The target was a Roadblock/LAMTOR2 domain-containing protein from Lichenibacterium ramalinae.

Target sequence: MHIQADADADTHGRAADAEFRAMLAPIMAGARARGVADGLELLGVGAVLIDATGCVLHAGERGRRMMAGWLRVVERHLVAERPGDDHAIAELLGSAIAGRPTPGGLRLGGLGGEPSLTVRALVFPSDEGSAQRLHAVLVLDET

Starting nanobody, numbered sequentially along the chain: DVQLQASGGGSVQAGGSLRLSCVASQNVFGNHASGWYRQVPGSQRERVALIFRSATYYAGSVEGRFTISRDNAKNSIYLQMNNLKPEDSAVYYCRADAGDIYWGQGTQVTVSS

Backbone model:
Amino acid sequence: MHIQADADADTHGRAADAEFRAMLAPIMAGARARGVADGLELLGVGAVLIDATGCVLHAGERGRRMMAGWLRVVERHLVAERPGDDHAIAELLGSAIAGRPTPGGLRLGGLGGEPSLTVRALVFPSDEGSAQRLHAVLVLDET
Amino acid sequence: DVQLQASGGGSVQAGGSLRLSCVASQNVFGNHASGWYRQVPGSQRERVALIFRSATYYAGSVEGRFTISRDNAKNSIYLQMNNLKPEDSAVYYCRADAGDIYWGQGTQVTVSS
Repeated sequence: MHIQADADADTHGRAADAEFRAMLAPIMAGARARGVADGLELLGVGAVLIDATGCVLHAGERGRRMMAGWLRVVERHLVAERPGDDHAIAELLGSAIAGRPTPGGLRLGGLGGEPSLTVRALVFPSDEGSAQRLHAVLVLDET
Repeated sequence: DVQLQASGGGSVQAGGSLRLSCVASQNVFGNHASGWYRQVPGSQRERVALIFRSATYYAGSVEGRFTISRDNAKNSIYLQMNNLKPEDSAVYYCRADAGDIYWGQGTQVTVSS
């Protein structure tokens, strides 16, 4: 059955293009996140990649090791191991989601000579803030 | 499929208060970012308030006057709007994430001088 008139063809083609883009968007977001994560891993940077809703897109191997004992990923959510750190992590992630990352990031631990973990959020400067796209990189640093 | 139902809008005079409610068909407000947006015809939607876990954020124009809250047992978020001004008049929409972004259909707030 033919779609009648140019308007119908335009609507059908536009609908097919939109459906195609919707199908590709999560795939391309995943590939970009993996590429960024791989590059950071090669540079020796521990990192966790976050989408626009605060969910984890990817965590590099170094990032996973640095998080141990401080943070963990549960069903794409980054959560604190210590209950006392819950609010601090929520504020770090929430500020990044809001596009206003906390200057200097967040430091966990470090009291009494214990190890510490610093987490800084670097929000991407592009306007690609859709829910499934790379929105921020959390850079981890052990001290 | 997640459905959001926003309610609580209405007409008030400047200085008045309203409380908006948004009920979700599923438990989607817990660990996800969610919030309230508003739109005046001909303009883009603007974020008014965001709640993410224990953290909240507000647009500068409403800070100190509006409070967002969440009740996970009722699958709901709320917006308490105090000291309303005519420029707060808009259609208010709630938004939630549950793997994708979902919008409510909106509720009209009209503030008269």

All structures and binding outcomes here came from computational prediction, and none was measured in an experiment.

The starting nanobody served as the template for the first design, which changed phenylalanine 52 to isoleucine and tyrosine 57 to tryptophan, both in CDR2. Phe52 had rested against Ala90, Leu93, Gly94 and Ile97 on a target helix. Tyr57 had touched that helix at Gly94, Ser95 and Ala98, and hydrogen-bonded to the backbone of Glu91 and Ser95. The design came out far behind in the prediction, with no reliable binding pose. Both new side chains were hydrophobic, so shape may have mattered more than greasiness.

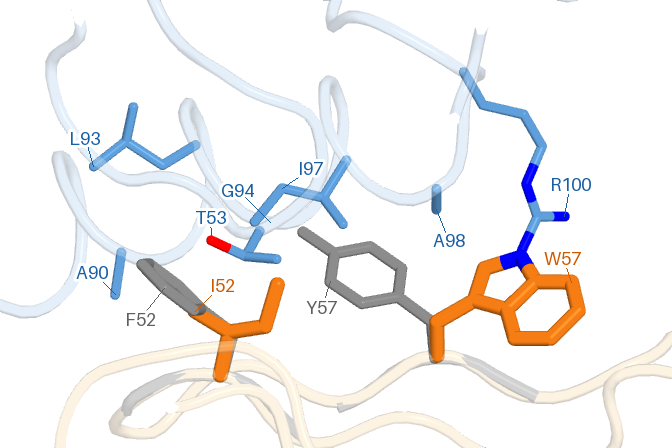
Trp57 and Ile52 overlaid on the template's pose near target Leu93, Gly94, Ile97 and Ala98, with old side chains gray, new ones orange and target residues blue. These views use one predicted model apiece and draw its polar contacts as dashes; a bond that most other predictions lack is treated as absent in the text.

The second design changed leucine 50 to serine, arginine 53 to lysine and serine 54 to aspartate. On the target, Leu50 had contacted Ile97 and Ala98, Arg53 had touched Ala90 and hydrogen-bonded to the Leu78 backbone, and Ser54 had hydrogen-bonded to His87. Predicted affinity was much lower, and the nanobody could not be placed with confidence. Lysine kept the charge but perhaps not arginine's hydrogen-bond geometry, though any of the three substitutions could have been responsible.

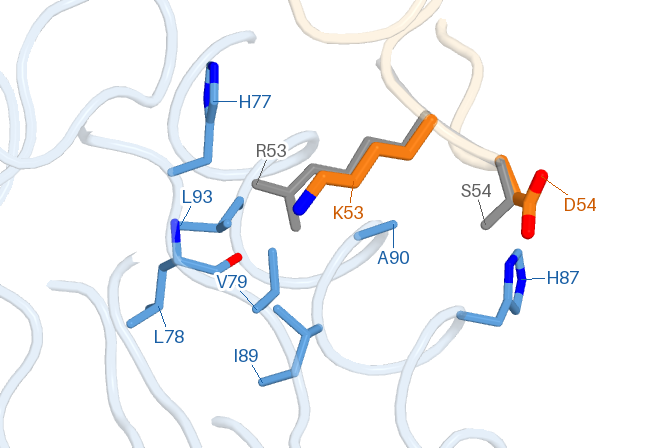
Lys53 and Asp54 overlaid on the template's pose beside target Leu78, His87 and Ala90.

Next came phenylalanine 52 to leucine, with alanine 55 to valine. Phe52 had covered the helix's hydrophobic patch, while Ala55 had lain against the target's Ala90 and Glu91. The modelled interface deteriorated sharply, leaving no trustworthy pose. Leucine may have been a poor replacement for a flat ring over the target's Gly94, where the lack of a side chain allows a close approach.

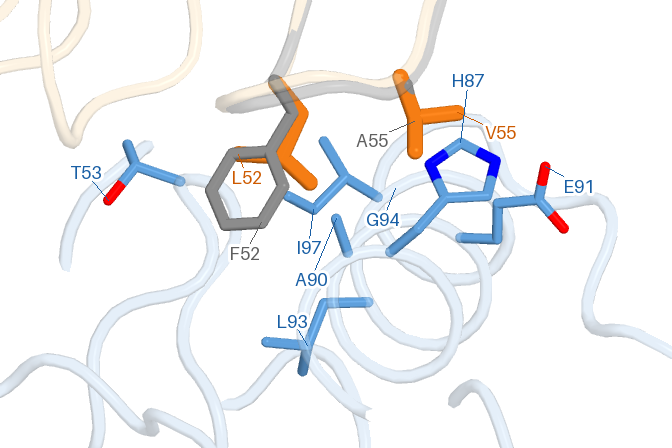
Leu52 and Val55 overlaid on the template's pose near target Ala90, Glu91, Leu93 and Gly94.

The fourth design combined serine 54 to phenylalanine, tyrosine 57 to serine and, in CDR3, glycine 99 to arginine. All three original residues had made hydrogen bonds to the target: Ser54 to His87, Tyr57 to the helix backbone, and Gly99 through its own backbone to Gln132. This design fell far behind in the prediction and had no convincing pose. Phenylalanine's side chain could not replace serine's bond, and serine at 57 was probably too short to cover much of the helix.

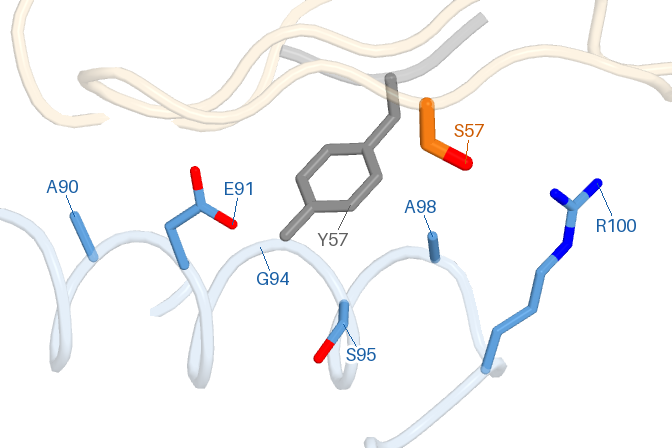
Ser57 in place of tyrosine, with target Glu91, Gly94, Ser95 and Ala98.

Another design changed phenylalanine 52 to tryptophan, serine 54 to leucine and aspartate 97 to glutamate. The old residues had met the target's hydrophobic patch, His87 and Thr53, respectively. Predicted affinity dropped steeply, and the binding pose was uncertain. Every substitution added bulk, so crowding was a plausible cause.

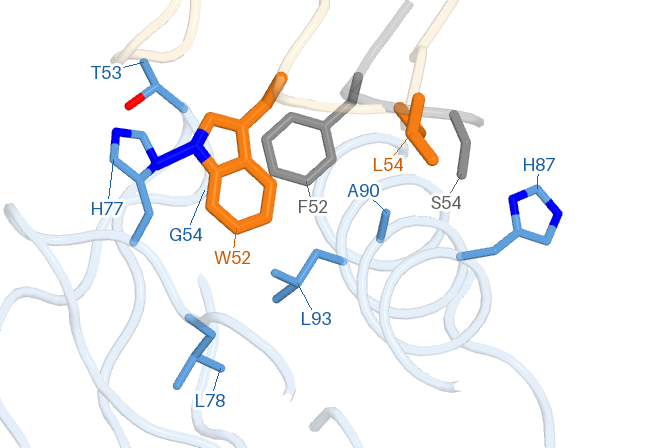
Trp52 and Leu54 with target His87, Ala90 and Leu93.

The sixth design changed histidine 32 to threonine in CDR1 and aspartate 97 to asparagine in CDR3. His32 had leaned on the target's His77, and Asp97 on its Thr53. The modelled interface improved, and this design became the template. Thr32 only grazed the target's Thr53, Cys55 and His77, while Asn97 kept the contact with Thr53. The nanobody's Ala33 also gained a backbone-to-backbone hydrogen bond with that threonine. A smaller residue at 32 or the loss of charge at 97 may have let the loops settle closer.

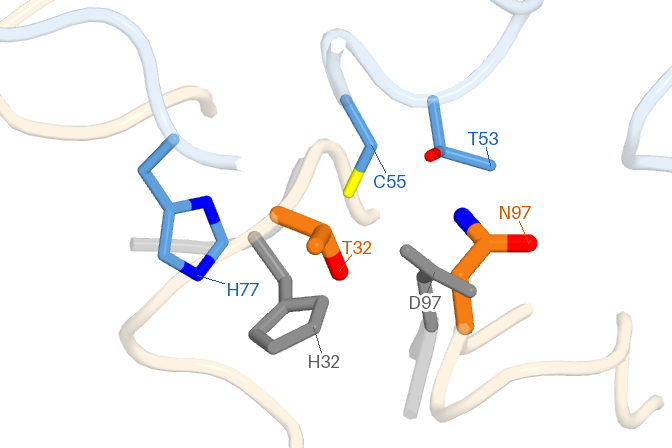
Asn97 and Thr32 with target Thr53, Cys55 and His77.

On that template, the next design changed serine 54 to asparagine and alanine 55 to arginine. Ser54 had still been bonded to the target's His87, and Ala55 had touched its Glu91. Predicted affinity was far lower, with no dependable pose. Arginine near a glutamate might have formed a salt bridge, but any such benefit did not show. Asparagine, although polar, may have been too long to reproduce serine's bond.

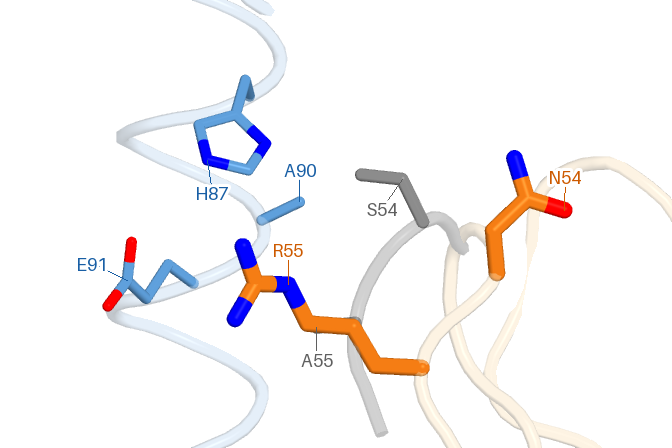
Arg55 and Asn54 with target His87, Ala90 and Glu91.

The eighth design paired arginine 53 to valine with serine 54 to glutamine, replacing the residues bonded to the target's Leu78 backbone and His87. The modelled interface deteriorated badly, and no clear binding arrangement emerged. Valine's side chain cannot donate a hydrogen bond and glutamine reaches much farther than serine, so both polar anchors were probably disturbed.

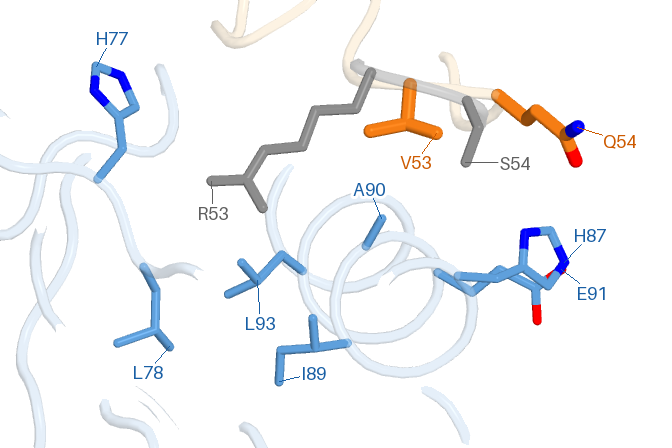
Val53 and Gln54 with target Leu78, His87 and Ala90.

Then came threonine 32 to arginine and tyrosine 57 to glutamine. Thr32 had brushed the target's Thr53, Cys55 and His77. Tyr57 had lain along the helix, hydrogen-bonding to Glu91 and to the backbone of Glu91 and Ser95. The design came out ahead in the prediction and took over as the template.

Arg32 made fuller contact with the target's Thr53 and Cys55, despite sitting near the like charge of its Arg76. Gln57 lost the hydrogen bonds but stayed against Gly94, Ser95 and Ala98. Elsewhere, the nanobody's Phe52 gained contact with target Gly54, its Ala55 regained Ala90, and its Leu50 lost Ala98. The added packing may have outweighed the losses, and tyrosine's bonds were apparently dispensable.

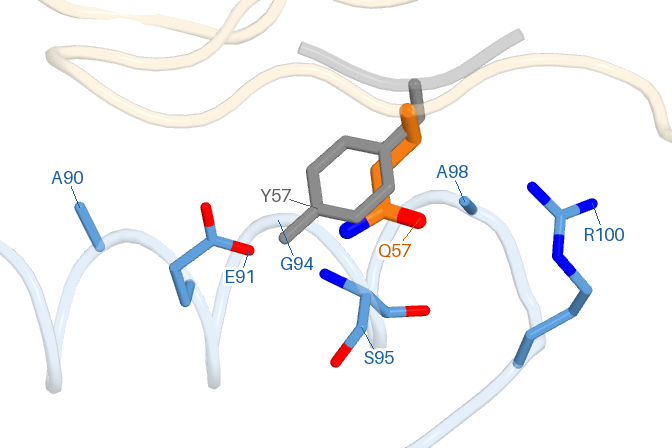
Gln57 in place of tyrosine, with target Glu91, Gly94, Ser95 and Ala98.

The tenth design changed arginine 32 to histidine, phenylalanine 52 to methionine and glycine 99 to serine. Arg32 had contacted the target's Thr53 and Cys55, Phe52 its hydrophobic patch and Gly54, and the Gly99 backbone its Gln132. Predicted affinity was much lower, and the pose was unresolved. Histidine had been tolerated in the starting nanobody, so suspicion fell more on flexible methionine replacing a rigid ring, or on serine restricting the CDR3 backbone.

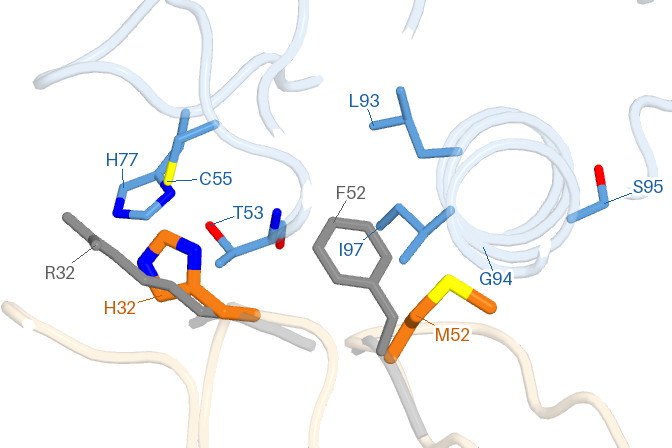
Met52 and His32 overlaid on the template's pose near target Thr53, Cys55, Leu93 and Ile97.

Arginine 32 to histidine appeared again, now with phenylalanine 52 to leucine and alanine 55 to valine. The old residues had touched the target's Thr53 and Cys55, its hydrophobic patch, and its Ala90 and Glu91, respectively. The design finished well behind in the prediction, without a credible pose. This echoed the third design, suggesting that Leu52, Val55 or the pair fitted the helix poorly on either template.

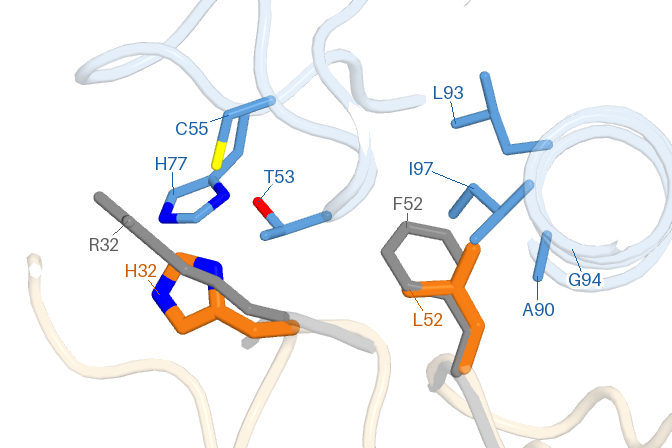
Leu52 and His32 overlaid on the template's pose near target Thr53, Cys55, Gly94 and Ile97.

The twelfth design changed leucine 50 to tyrosine and phenylalanine 52 to tryptophan. Both old residues had touched the target's Ile97, with Phe52 also covering the surrounding patch. The modelled interface deteriorated severely, and the nanobody had no well-defined position. Two enlarged side chains may have competed for the same stretch of helix.

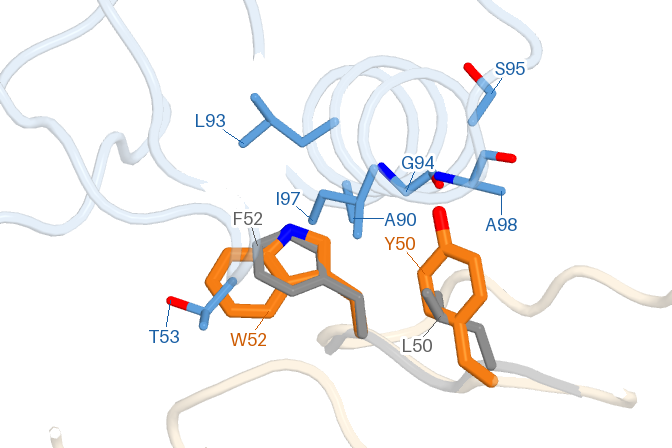
Trp52 and Tyr50 overlaid on the template's pose near target Leu93, Gly94, Ile97 and Ala98.

Another design changed arginine 32 to serine and arginine 53 to serine. Arg32 had rested on the target's Thr53 and Cys55, while Arg53 had reached past Ala90 to the Leu78 backbone. Predicted affinity fell a long way, with no reliable pose. Since a small threonine had been acceptable at 32, the lost reach at 53 seemed the likelier cause.

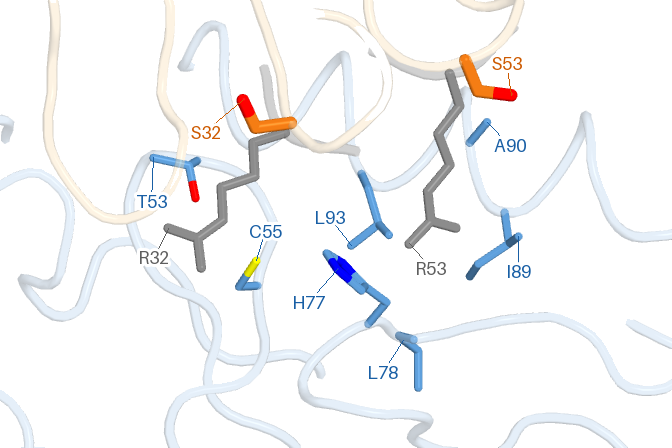
Ser53 and Ser32 overlaid on the template's pose near target Thr53, Cys55, Leu78 and Ala90.

The fourteenth design changed serine 54 to tryptophan and asparagine 97 to arginine, replacing partners of the target's His87 and Thr53. It came out far behind in the prediction, and its placement was uncertain. Both sites had held compact polar residues and may have lacked room for these large ones.

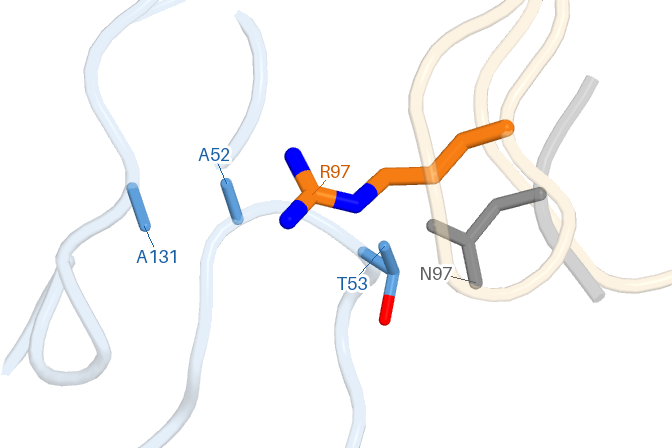
Arg97 in place of asparagine, with target Ala52, Thr53 and Ala131.

The next design changed alanine 33 to proline, alanine 55 to phenylalanine and glutamine 57 to tyrosine. Ala33 had touched the target's Thr53 and Ile97 and shared a backbone hydrogen bond with Thr53. Ala55 had contacted Ala90 and Glu91, and Gln57 had contacted Gly94, Ser95 and Ala98. Predicted affinity was higher, and all three substitutions were kept.

Pro33 retained both packing contacts but lost the hydrogen bond, consistent with proline's lack of a backbone NH. Phe55 spread over the target's Glu91, Gly94 and Ser95, while Tyr57 now lay against its Arg100 and hydrogen-bonded to it. The nanobody's Arg32 lost its contacts with Thr53 and Cys55, Phe52 lost Gly54, and framework Arg47 came close to the like-charged Arg100. Phe55 may have taken over the helix surface and freed tyrosine to reach a new partner, though no substitution was tested alone.

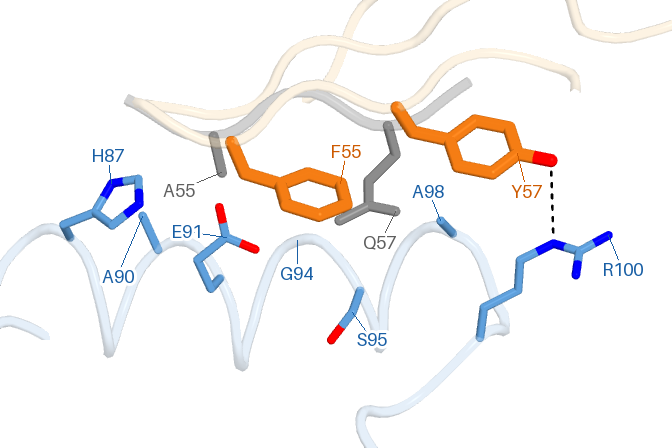
Phe55 and Tyr57 with target Glu91, Gly94, Ser95 and Arg100.

That design was the best overall, far ahead of the start in the prediction and with a confidently modelled interface. It differed from the starting nanobody by Arg32, Pro33, Phe55 and Asn97.

Final sequence: DVQLQASGGGSVQAGGSLRLSCVASQNVFGNRPSGWYRQVPGSQRERVALIFRSFTYYAGSVEGRFTISRDNAKNSIYLQMNNLKPEDSAVYYCRANAGDIYWGQGTQVTVSS

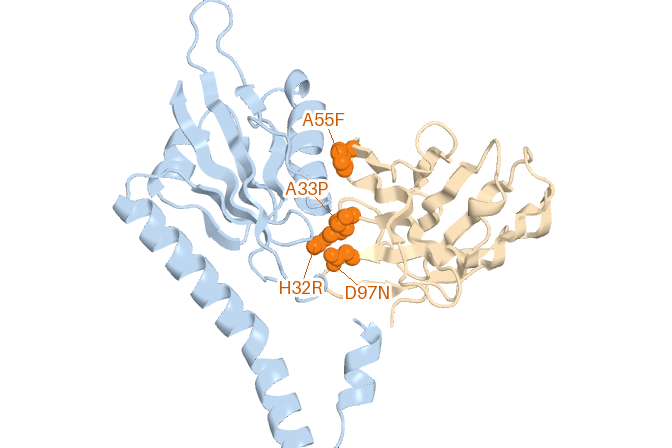
The final complex, with the target pale blue, the nanobody pale orange and the side chains that differ from the start as orange spheres.

The predictions favored a binder that covered the target's helix from Ala90 to Ala98 with flat rings: Phe52 over Leu93, Gly94 and Ile97, and Phe55 over Glu91, Gly94 and Ser95. A compact Pro33 added contact with the target's Thr53 and Ile97, and Ile101 touched its Gly129. Around this core, the favored polar anchors were a long Arg53 reaching the target's Leu78 backbone, a small Ser54 bonded to His87, Arg47 bonded to the Ala98 backbone, and Tyr57 paired with Arg100. Nanobody positions 32, 57 and 97 each accepted more than one residue.

The predictions argued against replacing Phe52, Arg53 or Ser54, even with similar residues, and against valine or arginine at 55. Every design that made such a change lost its modelled pose, although each carried other substitutions that could have shared the blame.